Mutating a nanobody against a PemK/MazF family toxin

The target is a bacterial toxin of the PemK/MazF family, from a type II toxin-antitoxin system.

Target sequence: MNRGDIVLMTFPFSDLSTTKVRPALVLSSFNSNEQDMIVALISSNTRRELLSSDFLLNQTHIDFSKTGLKSESVFRMSKLHNLNKSLAKRRIGKVSDLFMNELEMKLRIALGVK

Starting nanobody, numbered sequentially along the chain: QVKLEESGGGLVQAGRSLRLSCAASEHLDINYILGWFRQAPGKERESVAVISGFLGLTSYADSVKGRFTISRDNAKKTLYLQMNSLKPEDTAVYYCAAYSNTRPNSLSWGQGTQVTVSS

Predicted complex (target, then binder):
């Protein structure tokens, strides 16, 4: 699991419902001995109000096919999780270096850093 | 929805250049993703180039890298595609498209402009 990978993760729920399997973007680049990774949530629910730190990826985007995502999706750069790698079911795709630069700008907005 | 209008297409000899323009009906903020697409007869529409509003970062289809350049002029609300070293396989209807990465259902397409490259 490398930075820029899109993986299907089992997420611990925060509302006491059952755990859910969701796509997530791997942000961390820890050494191979580290058991945890930092990920950002990806959601197919485009009906929620989008934040300035969100990135909507439309199916017409040139990089969409590389992601392995099935539909228009929102990268929620403010929804970060530190999760054990064993919660990853499989890798489904990857963001390009260009697209990662755009997402890093959204992450800076989410974290309030310059 | 933003209205988009392409221009600059035409008939051109192989090896020559064309510049396409796409005028937007309104200012597109930094969250807009703009792109050029093309559709040749009997083929699926394909992405050619994309430019982001943040850093103006660009990405290109492999078939056009090094020959085509996407750019924008925010003061003129215009997106450009500079097409150099044209080949007969570049013959297609070219479309511009734009969507906001923070607004669902914001995708807009232009009407298309024909580019024909003769050998």
């Amino acid at each position: 699991m490398n930075r820029g990978d899109i993986v299907l993760m089992t997420f611990p729920f925060s509302d006491l419902s059952t755990t859910k399997v969701r796509p997530a973007l791997v942000l961390s680049s820890f050494n191979s001995n580290e058991q945890d990774m930092i990920v950002a949530l990806i959601s197919s629910n485009t009906r929620r109000e989008l934040l300035s730190s969100d990135f909507l990826l439309n199916q017409t985007h040139i990089d969409f096919s590389k992601t392995g995502l099935k539909s228009e999706s929102v990268f929620r750069m403010s929804k970060l999780h530190n999760l054990n790698k064993s919660l990853a079911k499989r890798r489904i795709g990857k963001v390009s270096d260009l697209f990662m630069n755009e997402l890093e700008m959204k992450l800076r907005i989410a974290l309030g850093v310059k | 929805q933003v209205k988009l209008e392409e221009s600059g297409g035409g008939l051109v000899q192989a090896g020559r250049s064309l510049r396409l323009s796409c005028a937007a009906s309104e200012h597109l903020d930094i969250n807009y993703i703009l792109g050029w697409f093309r559709q040749a007869p009997g083929k699926e529409r394909e992405s050619v180039a994309v430019i982001s509003g943040f850093l103006g970062l660009t990405s290109y289809a492999d078939s056009v890298k090094g020959r085509f350049t996407i750019s924008r002029d925010n003061a003129k609300k215009t997106l450009y595609l500079q097409m150099n070293s044209l080949k007969p396989e570049d013959t297609a209807v070219y479309y511009c498209a734009a969507y906001s990465n923070t607004r669902p259902n914001s995708l807009s397409w232009g009407q298309g402009t024909q580019v024909t490259v003769s050998s």

Every structure and effect described here is predicted, and nothing comes from a binding measurement.

What does Phe54→Val + Leu107→Pro do to the starting nanobody, our first reference?

Result: Predicted binding is greatly reduced, and the mutant cannot be placed reliably on the target. In the reference, Phe54 in CDR2 rests against target Met105 and Ile109, while Leu107 in CDR3 only grazes target Asn58 and Thr60. Valine offers less hydrophobic surface and proline restricts the backbone, so either could be responsible.

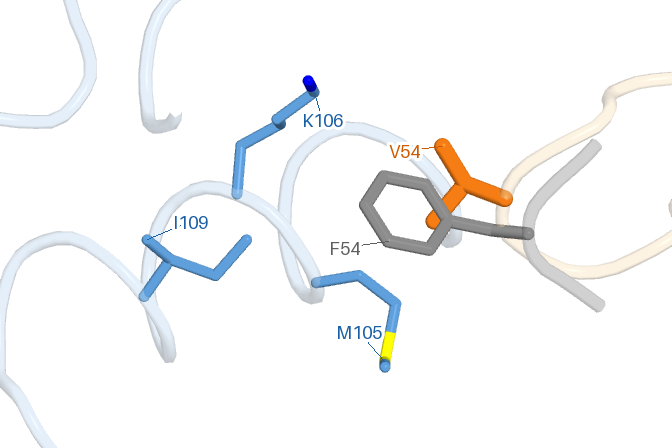
Phe54→Val near target Met105, Lys106 and Ile109, with the mutant overlaid on the reference pose; the old side chain is gray, the new one orange and target residues blue. The close-ups each come from a single predicted structure, whose polar contacts are dashed; the text counts only contacts that most of the models share.

How does Ser59→Val in CDR2 fare?

Result: The mutation is computed to be unfavorable, and the binding pose becomes uncertain. Serine sits at the fringe of target Ile62, Asp63 and Leu98. A short, branched, nonpolar side chain may be a poor neighbor for the aspartate.

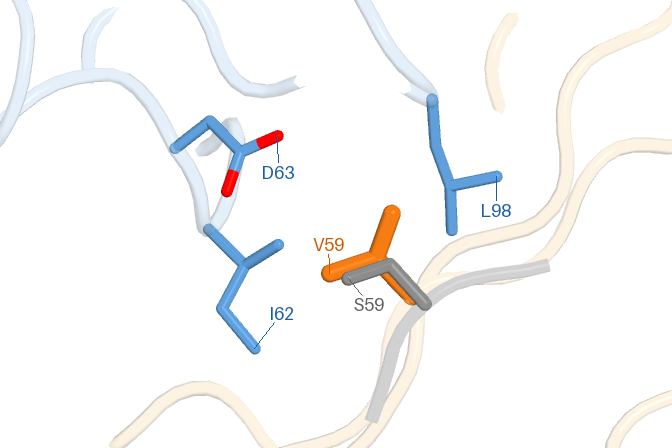
Ser59→Val beside target Ile62, Asp63 and Leu98.

What about Leu55→Arg, also in CDR2?

Result: The modelled interface improves, and this mutant becomes the reference. Neither leucine nor arginine keeps up a contact with the target, so the effect looks indirect. Nearby, binder Phe54 gains contact with target Asn101 and Glu102, and binder Ser59 forms a hydrogen bond to target Asp63. The loop may be settling differently.

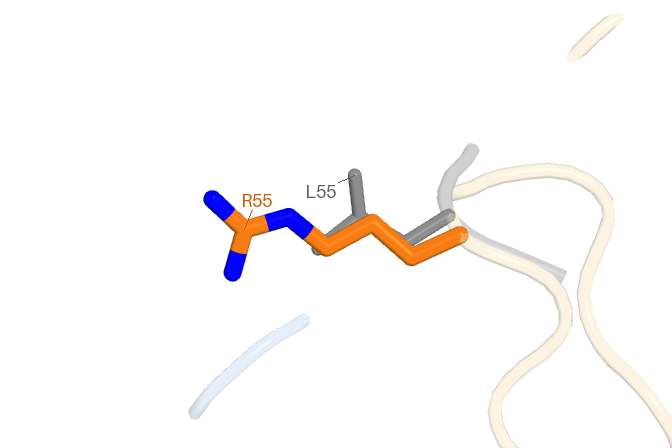
Leu55→Arg, with no target residue near enough to draw.

What happens with Asn101→Trp in CDR3?

Result: The mutant is predicted to bind far more weakly, with no dependable pose. The binder's asparagine lies against target Phe55, pairs its backbone with that of Leu56 in a target strand, and hydrogen-bonds to target Lys106. Tryptophan is probably too bulky for a spot where the backbones come so close.

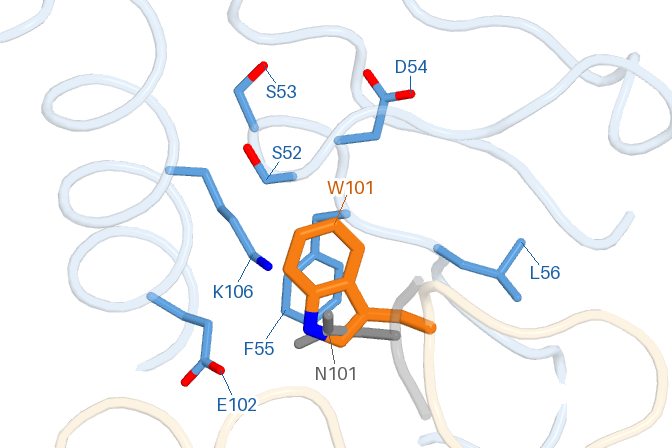
Asn101→Trp overlaid on the reference pose, near target Asp54, Phe55, Leu56 and Lys106.

How does Phe54→Tyr + Asn101→Thr compare?

Result: Predicted binding is reduced. Threonine preserves the asparagine's contacts, but the tyrosine touches only target Met105, where phenylalanine also reached target Asn101 and Glu102. Hydrogen bonds from binder Ser59 to target Asp63 and from binder Tyr99 to the target's Leu56 backbone disappear. The interface seems to loosen, though the two mutations cannot be separated here.

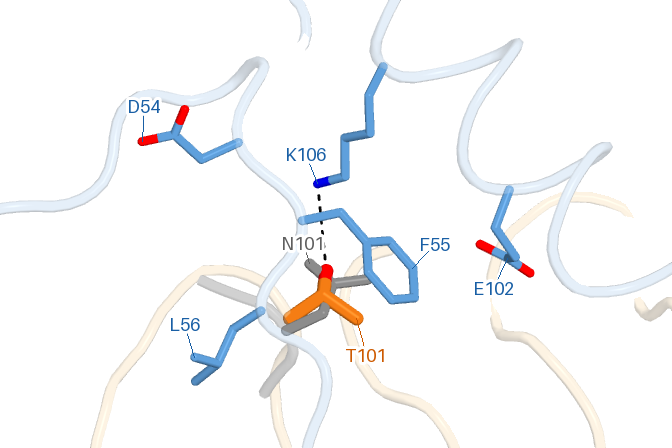
Asn101→Thr beside target Phe55, Leu56 and Lys106.

What is the effect of Ile33→Tyr in CDR1?

Result: The modelled interface deteriorates sharply, and no trustworthy pose emerges. Isoleucine makes a hydrophobic contact with target Phe55. A longer ring with a polar tip may disturb the fit around that phenylalanine.

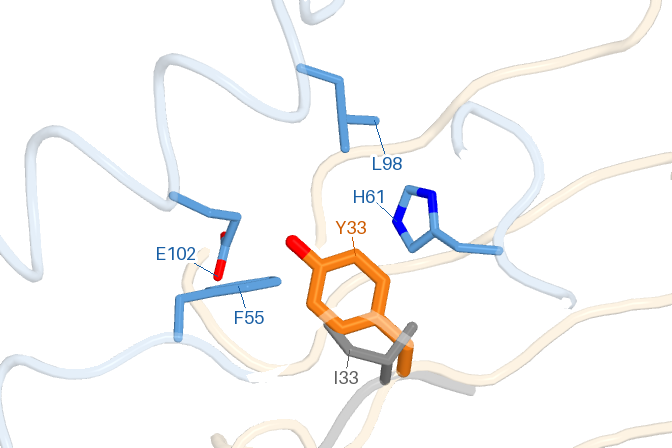
Ile33→Tyr among target Phe55, His61, Leu98 and Glu102.

What does Ser59→Arg + Asn101→Asp do?

Result: This pair is computed to be strongly unfavorable, and the model is unsure where the nanobody sits. In the reference, binder Ser59 hydrogen-bonds to target Asp63, and binder Asn101 to target Lys106. Each new charge complements its partner on paper, but without a reliable pose the contacts cannot explain the loss.

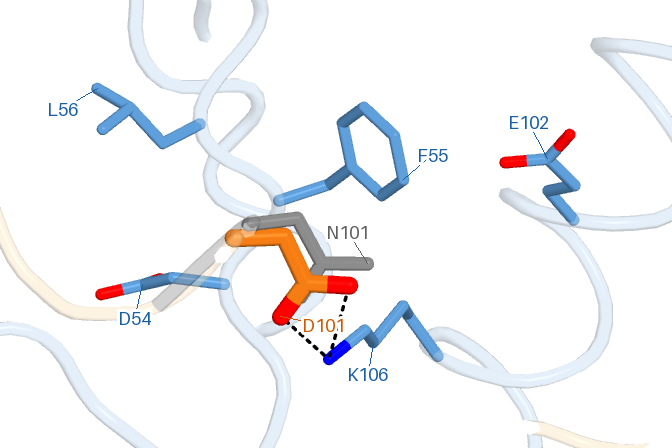
Asn101→Asp near target Phe55, Leu56 and Lys106.

How does Thr102→Leu in CDR3 turn out?

Result: The mutant is predicted to bind more tightly and takes over as the reference. Threonine only brushes target Leu50, Leu51, Asp54 and Lys106, whereas leucine settles against target Ser52 and Asp54. Its extra reach plausibly closes a gap where a target loop leads into the strand.

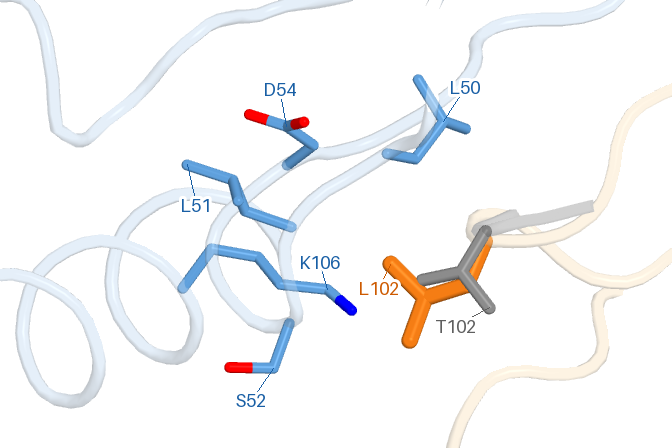
Thr102→Leu beside target Leu50, Leu51, Ser52 and Asp54.

What does Ser59→Arg + Asn101→Asp do with Leu102 in the binder?

Result: Predicted binding is again much reduced, although this time there is a pose to inspect. Where serine now makes only glancing contact, Arg59 lies along target Ile62 and Leu98 and forms a salt bridge with Asp63, close to the like charge of Lys66. Binder Asp101 keeps the Phe55 contact and backbone pairing, and forms a salt bridge with target Lys106.

Salt bridges alone evidently do not ensure a better prediction. One possible cost is burying the aspartate near the target's acidic Asp54 and Glu102.

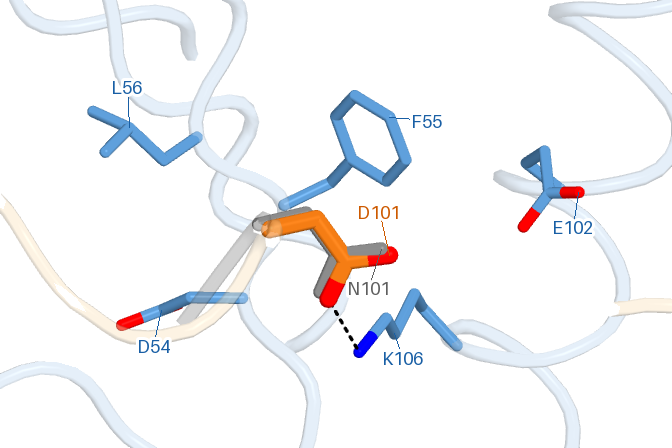
Asn101→Asp among target Asp54, Phe55, Leu56, Glu102 and Lys106.

What comes of Val50→Met in CDR2?

Result: Predicted binding is improved, so methionine is carried into the reference. Valine touches target Ile62, and the longer, flexible methionine reaches His61 as well, probably covering this target loop more fully. Binder Ser59 also gains contact with Ile62, while binder Leu57 gives up target Leu98.

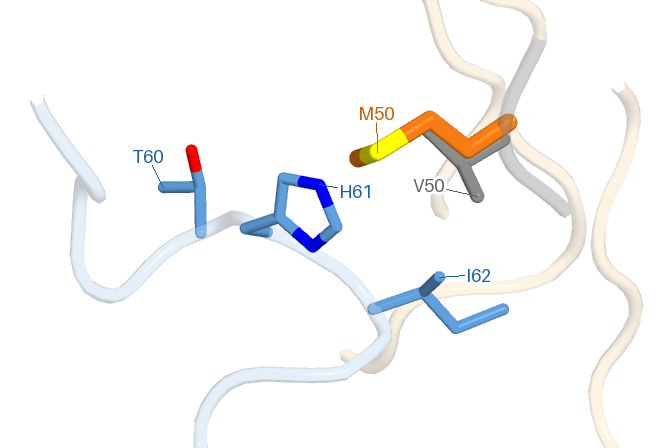
Val50→Met beside target Thr60, His61 and Ile62.

How about Leu57→Asn + Asn101→Phe?

Result: The modelled interface deteriorates badly, leaving the pose in doubt. Binder Leu57, in CDR2, had been resting on the target's helical Asn101. Either mutation could matter, but phenylalanine at binder position 101 echoes the tryptophan mutant: a large ring that cannot replace the hydrogen bond to target Lys106.

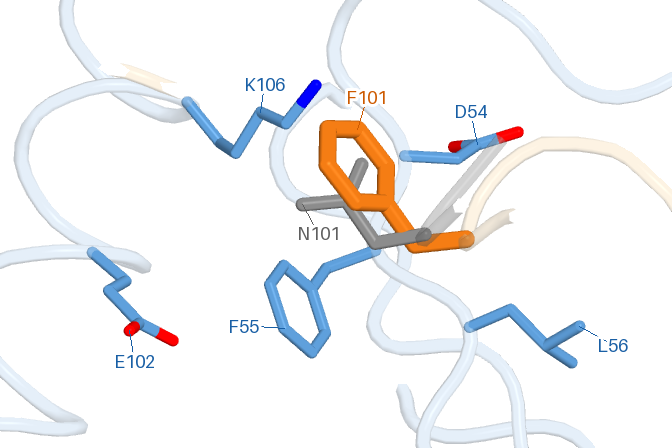
Asn101→Phe near target Phe55, Leu56 and Lys106.

What does Leu102→Pro change?

Result: It is computed to be highly unfavorable. Proline keeps contact with target Asp54 and trades target Ser52 for Leu50. New contacts appear elsewhere, including binder Ile30 with target Met105, but hydrogen bonds from binder Asn31 to target Lys106 and from binder Tyr99 to the target's Asn58 backbone are lost. Proline's rigid ring may reshape CDR3 and shift its neighbors.

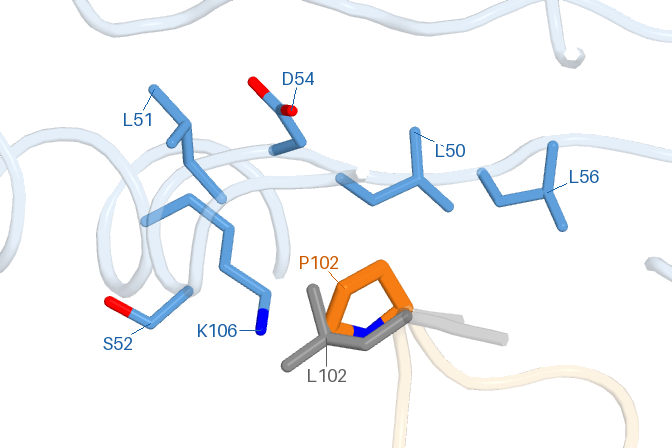
Leu102→Pro beside target Leu50, Ser52 and Asp54.

What happens with Ile33→Lys?

Result: The mutant is predicted to bind much more weakly and has no convincing placement. Lysine puts a charge where isoleucine meets the ring of target Phe55. Together with the tyrosine mutant, this suggests a preference for a compact, nonpolar side chain, even with target Glu102 nearby.

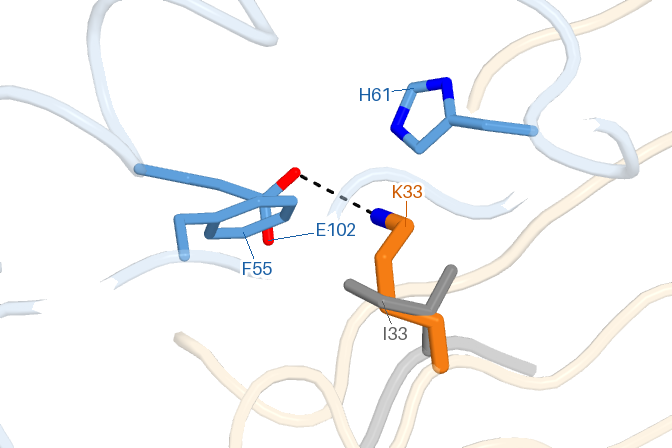
Ile33→Lys near target Phe55, His61 and Glu102.

How does Met50→Leu + Leu57→Tyr perform?

Result: Predicted binding is greatly reduced. Locally, little looks amiss: leucine retains target His61 and Ile62, and tyrosine keeps target Asn101 while adding Leu98. However, binder Tyr99 loses its hydrogen bonds to the backbone of target Leu56 and Asn58, binder Ser59 leaves Ile62, and binder Arg55 approaches the like-charged target Arg108. These distant changes may outweigh the local gain, whichever mutation causes them.

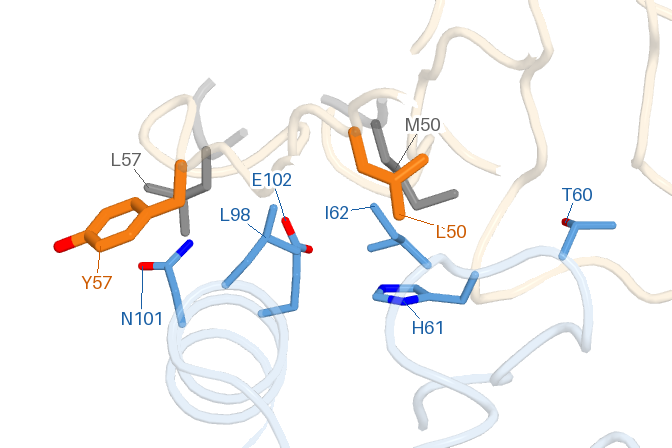
Met50→Leu + Leu57→Tyr near target His61, Ile62, Leu98 and Asn101.

What about Ser52→Ile + Leu102→Phe?

Result: The pair is computed to be very unfavorable, with no pose that can be trusted. In the reference, binder Ser52 in CDR2 sits against target Glu102, and binder Leu102 against target Ser52 and Asp54. Both replacements are larger, so crowding at either site is plausible.

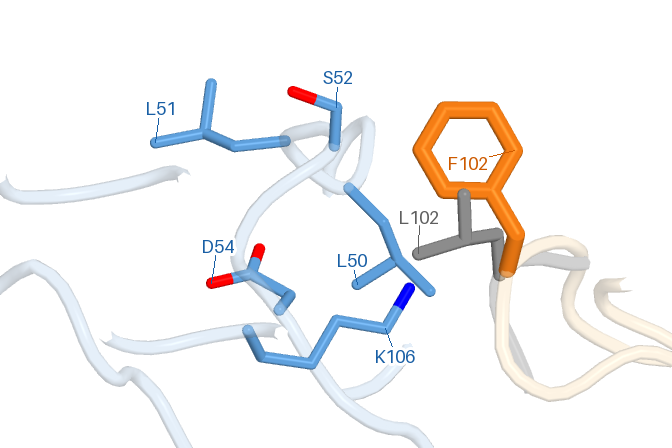
Leu102→Phe beside target Leu50, Leu51, Ser52 and Asp54.

What follows from Asn31→Thr in CDR1?

Result: The modelled interface deteriorates markedly, and the nanobody shifts on the target. Asparagine hydrogen-bonds to target Lys106, while threonine merely skims target Met105. Binder Ile33, Phe37 and Met50 lose target Phe55, Thr60 and His61, respectively, and new contacts, such as binder Leu57 with target Asp97, do not compensate. The bond to Lys106 may help hold the whole pose in register.

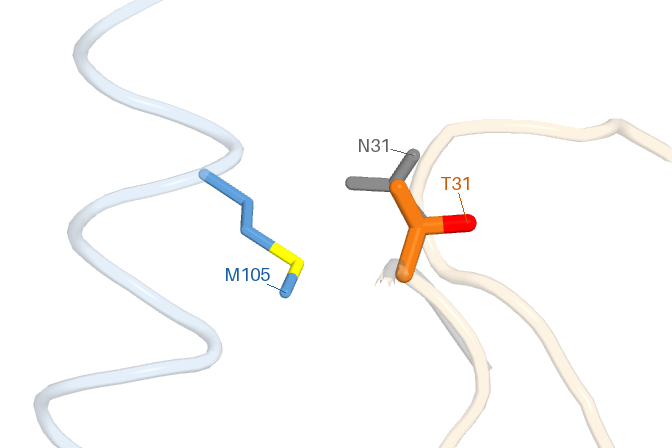
Asn31→Thr near target Met105, with the reference binder overlaid on the new pose.

How does Phe54→Tyr + Ser59→Arg fare?

Result: The mutant is predicted to bind more tightly, and both mutations join the reference. Tyrosine keeps phenylalanine's contacts with target Asn101 and Met105 and adds Glu102 on the same helix. Serine touched only target Ile62; arginine also reaches Leu98 and forms a salt bridge with Asp63, despite nearby Lys66. Its long chain and charged tip seem suited to this mixed patch.

Neither mutation can take sole credit. Each appeared earlier alongside a replacement of binder Asn101, which casts suspicion on those replacements, although the reference has also changed since.

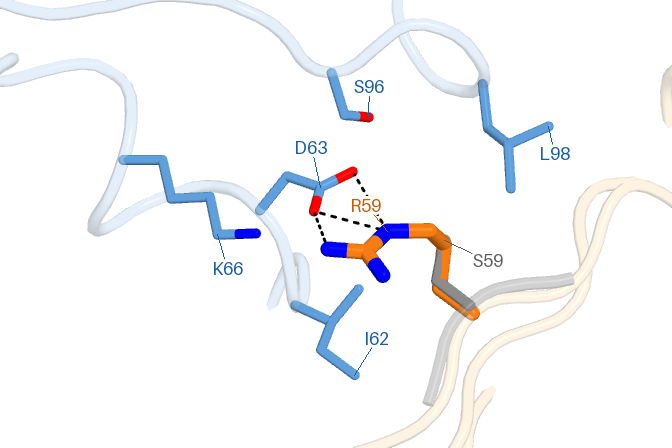
Ser59→Arg among target Ile62, Asp63, Lys66 and Leu98.

What does Ile33→Tyr + Leu102→Ile do?

Result: Predicted binding is reduced. This time tyrosine finds a place, keeping target Phe55, adding His61 and hydrogen-bonding to target Glu102. Isoleucine, branched nearer the backbone than leucine, only grazes target Ser52, Asp54 and their neighbors. That looser fit may contribute, but tyrosine also fared poorly alone, so the cause remains open.

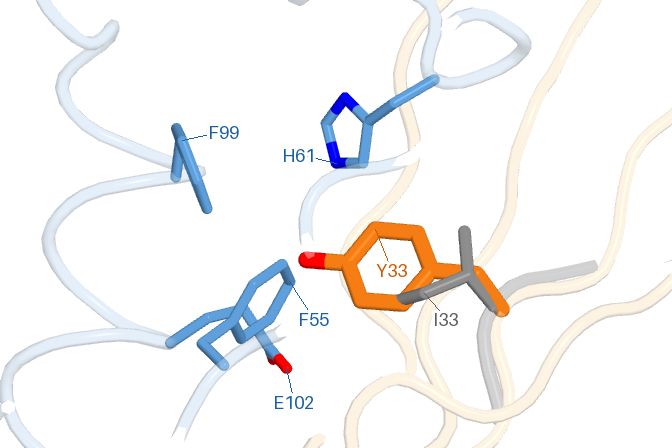
Ile33→Tyr among target Phe55, His61, Phe99 and Glu102.

The best design overall carries Val50→Met + Phe54→Tyr + Leu55→Arg + Ser59→Arg + Thr102→Leu. Its predicted binding is much improved over the start, and its interface is modelled with confidence.

Final sequence: QVKLEESGGGLVQAGRSLRLSCAASEHLDINYILGWFRQAPGKERESVAMISGYRGLTRYADSVKGRFTISRDNAKKTLYLQMNSLKPEDTAVYYCAAYSNLRPNSLSWGQGTQVTVSS

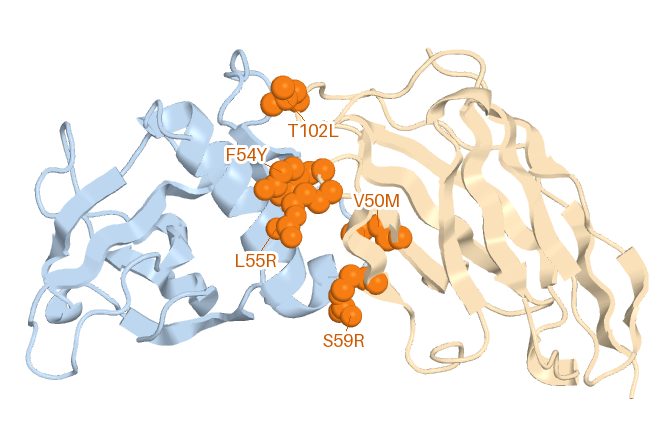
The final complex, with the target pale blue, the binder pale orange and the side chains that differ from the start as orange spheres.

So what does this target want from a binder? Around target Phe55, Leu56 and Lys106, the predictions favor keeping what the nanobody starts with: a compact hydrophobe in Ile33, and neutral amides in Asn31 and Asn101, both bonded to Lys106. Binder Asn101 and Tyr99 also hydrogen-bond to the backbone of the target strand and the loop beyond it.

At the surrounding sites, they favor side chains with reach. Binder Leu102 meets target Ser52 and Asp54, and Met50 covers target His61 and Ile62, next to where framework Phe37 and Trp109 rest on target Thr60. Tyr54 against the target's Met105 helix and Arg59 at target Asp63 are favored as a pair, while Arg55 helps without a steady contact of its own.

The predictions argue against lysine or tyrosine at binder position 33, threonine at 31, valine at 59 and proline at 102. Every mutant that replaces binder Asn101 fares worse, too. Added contacts, even salt bridges, are a poor guide by themselves, particularly when the hydrogen bonds to the target's backbone or Lys106 are given up.